# Shaping a minibinder against a DUF7689 domain

The surface we are covering has an exposed strand, a hydrophobic patch along the N-terminal helix, and a region of aromatic, methionine and charged side chains. It belongs to a bacterial DUF7689 domain-containing protein.

Here is the target: MESLVEVFGGLDYEPCGNNGLESGFEKIALYERDGRFEHAALQTSTGRWRSKMGEGPVIEHPSPESLADGMYGNPTILMRRRRG

And here is our starting minibinder, 94 residues long: QTIVADKKQIKKFQKNYGSKPFYLHLQKDKNNNLVHVEVGKSPKPSKVPKGYKEKTIPFKNKKGFGGFESSEDLVKFLMSLSKSEREKVVKKIL

Predicted structure:
Amino acid sequence: MESLVEVFGGLDYEPCGNNGLESGFEKIALYERDGRFEHAALQTSTGRWRSKMGEGPVIEHPSPESLADGMYGNPTILMRRRRG
Amino acid sequence: QTIVADKKQIKKFQKNYGSKPFYLHLQKDKNNNLVHVEVGKSPKPSKVPKGYKEKTIPFKNKKGFGGFESSEDLVKFLMSLSKSEREKVVKKIL
Repeated sequence: MESLVEVFGGLDYEPCGNNGLESGFEKIALYERDGRFEHAALQTSTGRWRSKMGEGPVIEHPSPESLADGMYGNPTILMRRRRG
Repeated sequence: QTIVADKKQIKKFQKNYGSKPFYLHLQKDKNNNLVHVEVGKSPKPSKVPKGYKEKTIPFKNKKGFGGFESSEDLVKFLMSLSKSEREKVVKKIL
């Protein structure tokens, strides 16, 4: 997980403490199961979230917790950056 | 297409796709520019134009995408990219 934080840090993301919509920012949630990265979800401009389901569809869901406690584990890291 | 998914549909999508191997296929042109990024279920890439370089990165294998080797390979690859290239790849897998 720490290495993924560095990867997104290189894209101007910084850790943040909540999944709420913040004006001028965009957010990601990094999912972890057994200490390993499993998935990332992207916050949309409305505050809802999008997830690429592997080779499957992009889905939209209300929060990072919508995909929690499943095959992707849990959203343990939130990061934000300024919208370009 | 983006699908607005309820809780039941989310479980279905995770079951159908969450444990299956999938692959990131990348192509660089003759000038070493990243020009193609695709996600697919096959370890073999789509047809690669003559003179282009191809790289395939597994997101899942027997250890899964969260497996040490898959996550480590992805991180090494992403860290090797320029900021703009990394942005393109991330946009395709998110």

The binder's first strand pairs with target V58 and E60, its first helix lies over target M53, P57 and I59, and its later helices meet target V7, F8 and L11. Every structure and change in binding here is computed, not measured. Each candidate is made from, and compared with, the best so far, our working design.

## 1. Candidate I93L+L94I

For I93L+L94I, the predicted effect is favorable for binding. At the binder's C-terminus, I94 keeps leucine's contacts with target F8 and A40, reaches target L42, and forms a backbone hydrogen bond with target K52. Binder residue 93 only grazes that lysine, before and after. A better fit at 94 is the likelier cause, though the substitutions come together. We carry both forward.

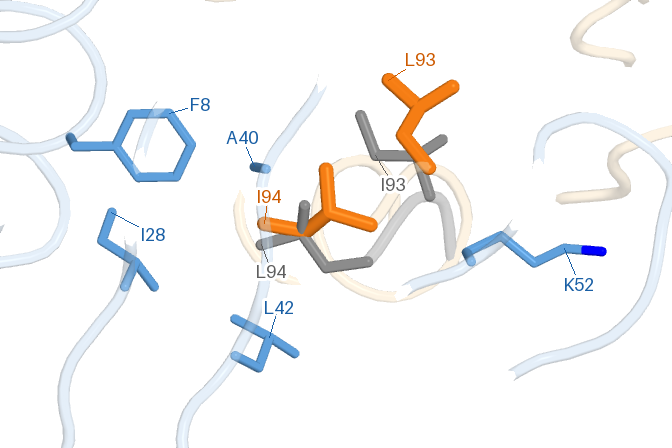
L94I and I93L near target F8, A40, L42 and K52, with old side chains gray, new ones orange and target residues blue. The close-ups each come from a single predicted structure, whose polar contacts are dashed; only those that persist from model to model count as bonds in the text.

## 2. Candidate I3L+Q14I

The I3L+Q14I variant is predicted to be roughly affinity-neutral. Binder L3 preserves the strand pairing, as we might expect of bonds made by the backbone. In the first helix, binder I14 still touches target L67 and M71, but loses target Y72 and the hydrogen bond to L67's backbone. That bond may be dispensable. The working design stays.

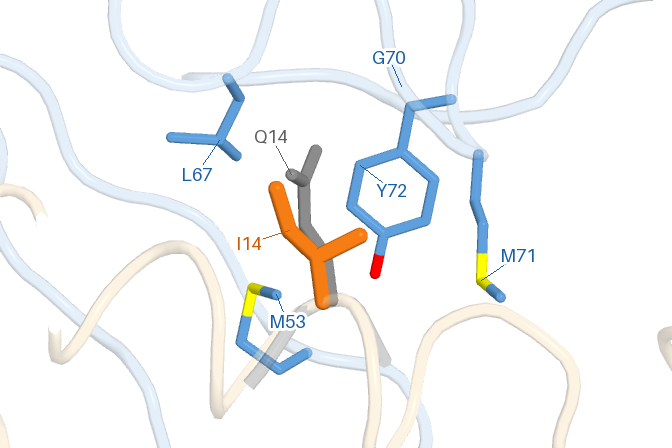
Q14I beside target L67, M71 and Y72.

## 3. Candidate F13W+V75A

Predicted binding after F13W+V75A is weaker. Binder F13 rests against target M53, P57 and I59, and the larger tryptophan loses M53. In the second helix, the smaller binder A75 loses target V7. Either loss of hydrophobic contact could be responsible, and we keep neither substitution.

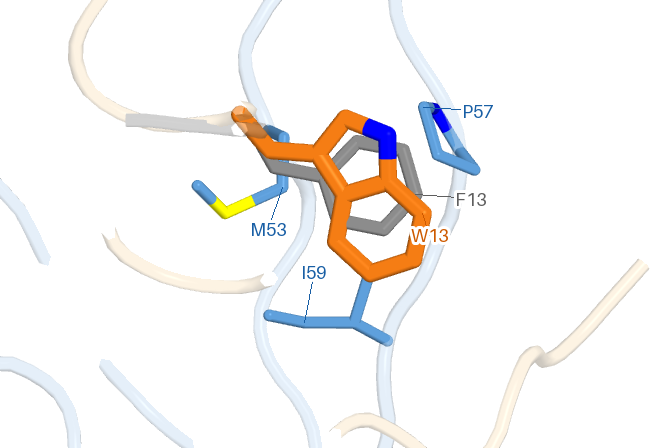
F13W against target M53, P57 and I59.

## 4. Candidate S71Q+R86W

For S71Q+R86W, the computed effect on binding is strongly unfavorable. Binder R86, in the third helix, donates a hydrogen bond to the backbone of target V7. Tryptophan trades that for contact with target V7, F8 and L11, while binder V90 loses its hold on the latter two, perhaps crowded out. Binder loop residue 71 only skims the target either way. We discard the pair.

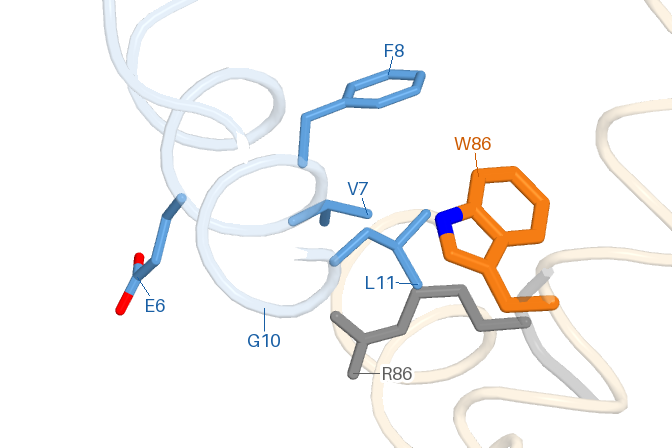
R86W beside target V7, F8 and L11.

## 5. Candidate F13H+V90A

The F13H+V90A variant sharply reduces predicted affinity. The more polar binder H13 loses target P57, and binder A90 scarcely reaches target F8 and L11, where valine sits snugly. Thinning two hydrophobic patches at once probably explains the drop, so the working design is unchanged.

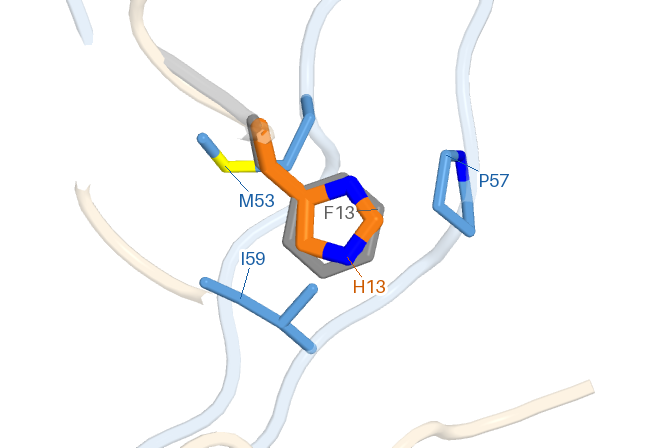
F13H against target M53, P57 and I59.

## 6. Candidate S19Y+L78I

Binding after S19Y+L78I is expected to be weaker. Binder Y19, in a loop, makes fuller contact with target M71, and binder I78 still meets target V7. These local contacts do not explain the decline, although the loss of binder R86's hydrogen bond may contribute. We leave both behind.

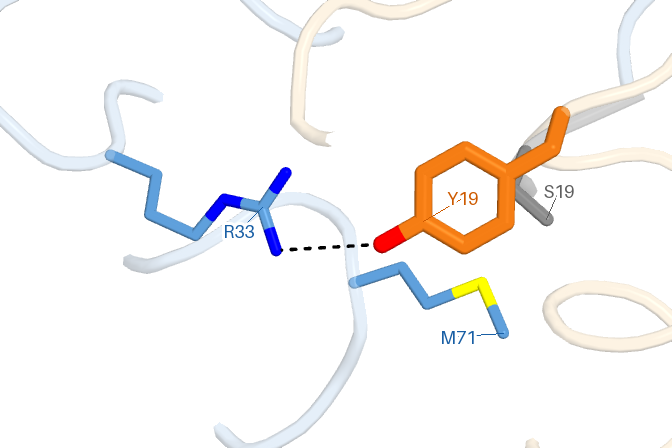
S19Y near target R33 and M71.

## 7. Candidate Q14V+V39Y

For Q14V+V39Y, the modelled effect is very unfavorable for binding. Binder V14 gives up the hydrogen bond to target L67 but keeps its neighbors and adds target M53. In the third strand, binder residue 39 switches from target E55 to K52. Candidate 2 loses the same bond without evident cost, so suspicion falls on the bulky tyrosine or on valine's fit. Neither is retained.

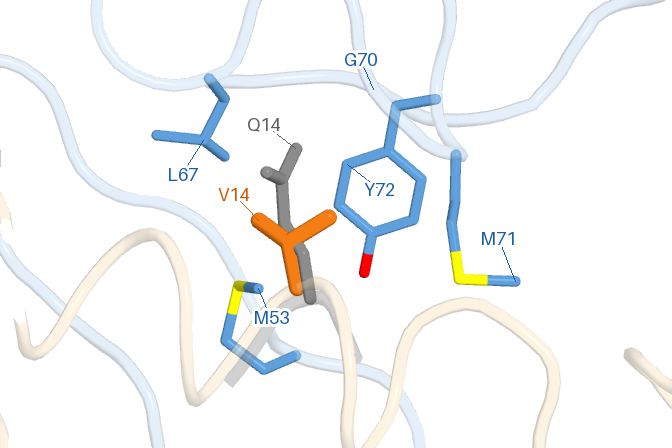
Q14V among target M53, L67, M71 and Y72.

## 8. Candidate S70F+V75I

The S70F+V75I variant is predicted to enhance affinity. Binder S70 has no lasting target contact, whereas phenylalanine reaches from this loop to target L4, F37 and H39. Binder I75 keeps target S3 and exchanges V7 for E2 and L4. Burying more nonpolar surface plausibly outweighs the loss of binder K60's bonds to target E38. Both substitutions join the working design.

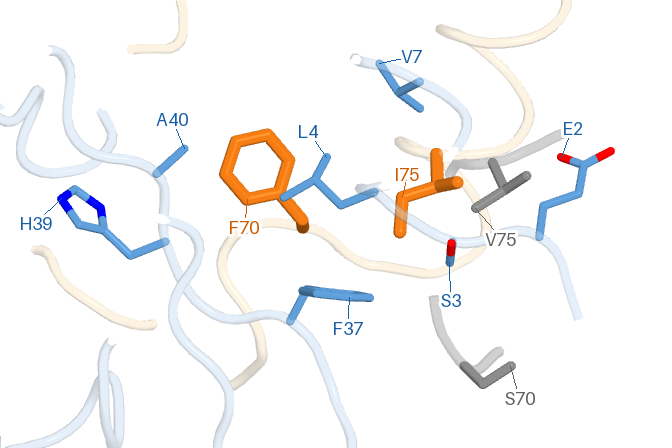
V75I and S70F near target E2, S3, L4, F37 and H39.

## 9. Candidate K20R+R86F

Computed binding after K20R+R86F is much weaker. Binder R20 gains a salt bridge from its loop to target E55. But binder F86, like the earlier tryptophan, touches target V7, F8 and L11 without the hydrogen bond, and binder L78 loses V7. An aromatic ring seems a poor replacement for this arginine. We keep neither.

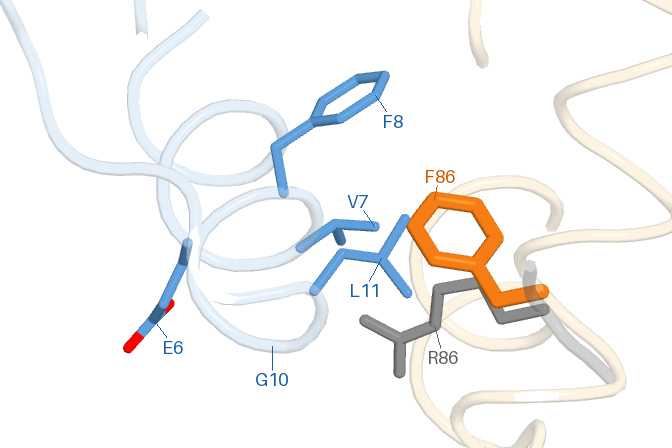
R86F beside target V7, F8 and L11.

## 10. Candidate K20F+I75D

For K20F+I75D, the predicted effect is unfavorable for binding. Binder F20 finds target F37 and E38, but binder D75 largely lets go of the target's N-terminus. A carboxylate probably sits poorly beside acidic E2 and nonpolar L4 and V7 on the target. The working design stands.

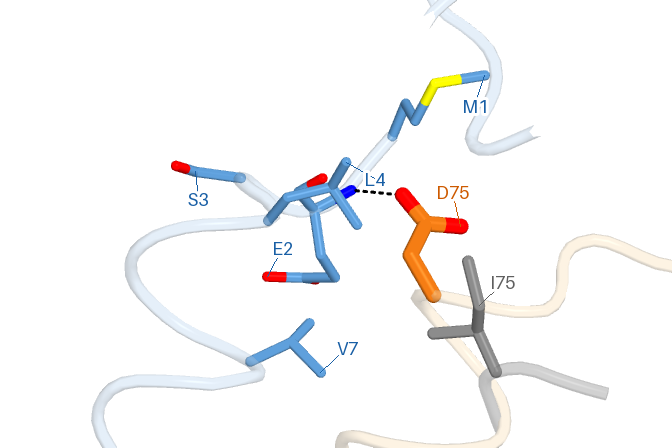
I75D near target E2, S3, L4 and V7.

## 11. Candidate K41I+F65Y

The K41I+F65Y variant raises modelled affinity. Binder F65 merely brushes target M71, while tyrosine, with its added hydroxyl, hydrogen-bonds to the side chain and backbone of target E38 and leans on target Y72. Binder residue 41 touches target E55 either way. The backbones of binder G18 and G66 also gain bonds to target E55 and Y72, although binder F70 loses target F37 and H39. The new polar network is the likely benefit, and we carry both substitutions forward.

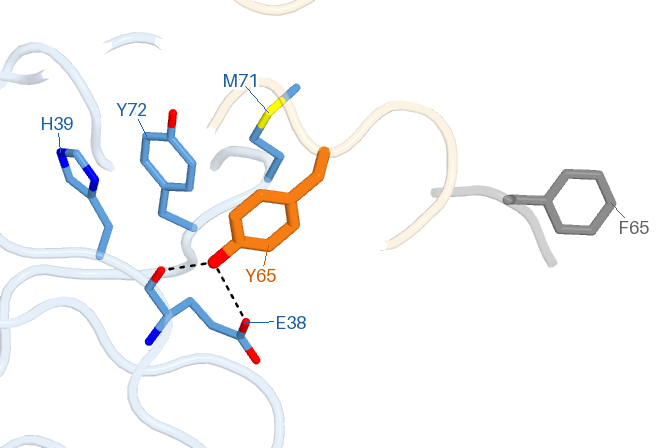
F65Y near target E38, M71 and Y72, with the old binder laid onto the new pose.

## 12. Candidate Y17H+R86I

Predicted binding after Y17H+R86I is far weaker. Binder Y17 lies across target E55, G56 and P57, and histidine keeps only E55. Binder I86 retains target L11 but loses V7, hydrogen bond included. Both losses may matter, and we drop the pair.

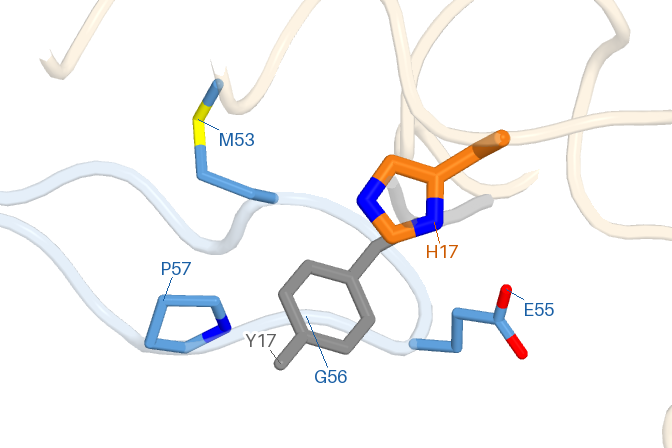
Y17H beside target E55, G56 and P57.

## 13. Candidate Y65N+G67T

For Y65N+G67T, the expected effect on binding is unfavorable. Binder N65 loses the bond to target E38's backbone but gains one to target M71's, and binder T67 now bonds to E38's backbone instead. These contacts offer no clear explanation. Binder Y17's reduced packing against target G56 and P57, or the loss of glycine's flexibility, might be the cost. We adopt neither.

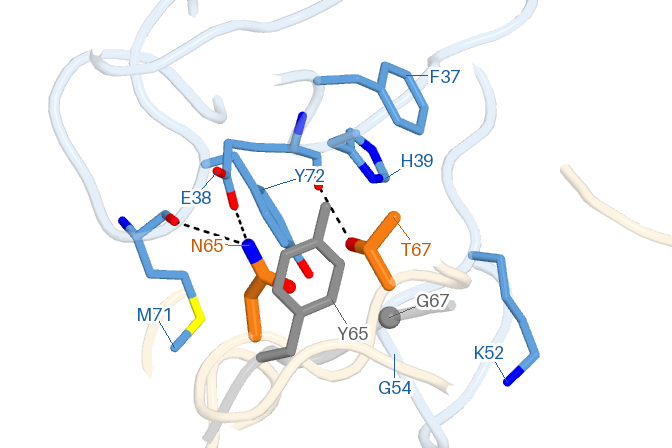
Y65N and G67T near target F37, E38, M71 and Y72.

## 14. Candidate I10L+L93D

The I10L+L93D variant greatly reduces predicted affinity. In the working design, binder I10 nestles against target I59 and L67, while binder L93 hardly meets the target. The variant cannot be placed reliably, so we have no new contacts to read. Aspartate might destabilize the binder's third helix, but that is conjecture. Both are set aside.

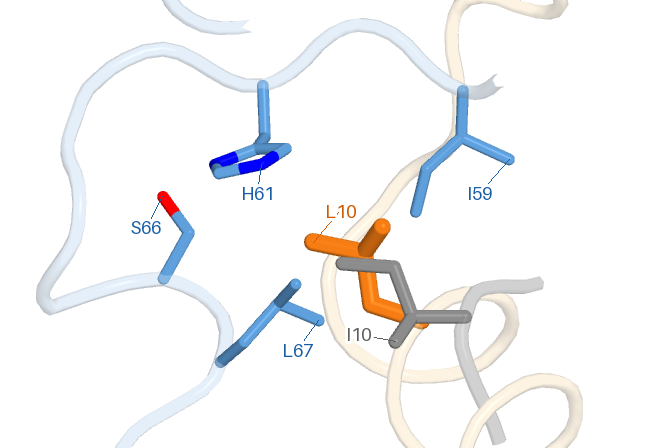
I10L with target I59, H61, S66 and L67.

## 15. Candidate I10F+L93W

Modelled binding after I10F+L93W is much weaker. Binder F10 keeps target L67 but leaves I59 for M53 and Y72, and binder W93 still only grazes target K52. Binder K62 and Y65 lose their bonds to target E38, which suggests that the added bulk shifts the wider interface. We stay with the working design.

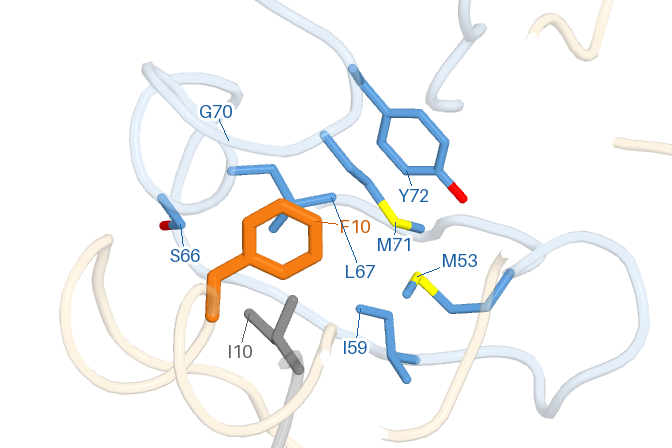
I10F among target M53, I59, L67 and Y72.

## 16. Candidate I75G+R86S

For I75G+R86S, the predicted effect is strongly unfavorable for binding. Binder I75 and R86 normally cover the target's N-terminal helix, including L4, V7 and L11. The variant's placement is too uncertain to interpret, though such short replacements presumably cannot span those distances. Neither is kept.

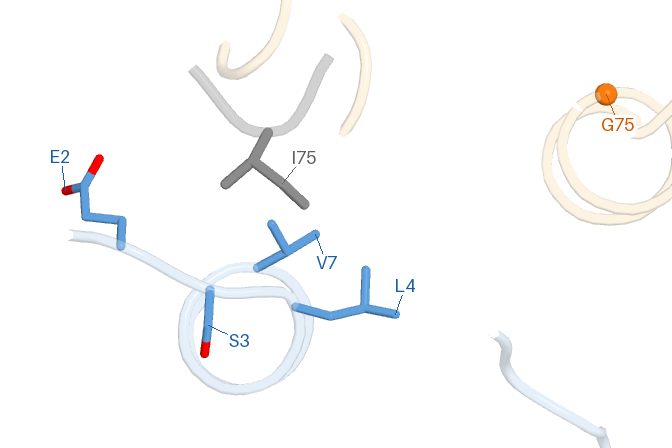
I75G near target E2, S3, L4 and V7, with the variant laid onto the earlier design's pose.

## What this target wants

The best design combines K41I+F65Y+S70F+V75I+I93L+L94I. It is predicted to bind far better than the start, with a confidently modelled interface.

Here is its sequence: QTIVADKKQIKKFQKNYGSKPFYLHLQKDKNNNLVHVEVGISPKPSKVPKGYKEKTIPFKNKKGYGGFEFSEDLIKFLMSLSKSEREKVVKKLI

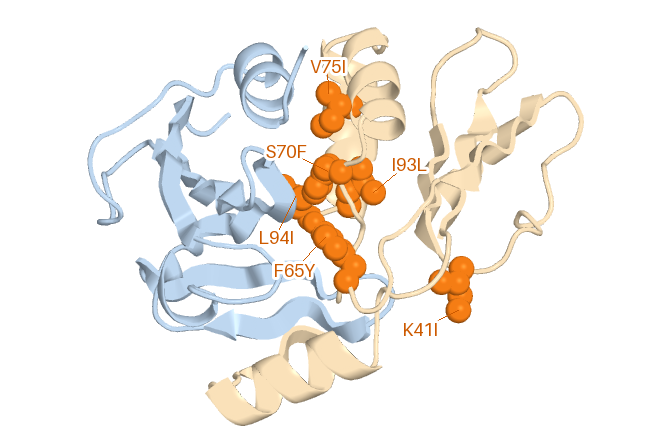
The final complex, with the target pale blue, the binder pale orange and side chains that differ from the start as orange spheres.

The predictions favor a binder that keeps its strand paired with target V58 and E60, with I10, F13 and Y17 covering the adjoining surface. Around the target's N-terminal helix, they favor nonpolar binder side chains: aromatic at 70 and branched at 75, 90 and 94. They also favor well-placed hydrogen-bond donors, binder Y65 for target E38 and binder R86 for the backbone of target V7.

They disfavor replacing binder R86, shrinking or charging position 75, shrinking 90, and adding bulk at 10, 13 or 39. Since every substitution comes with a partner, these assignments remain inferences. Throughout, a new contact is no guarantee of better predicted binding when an established one is lost.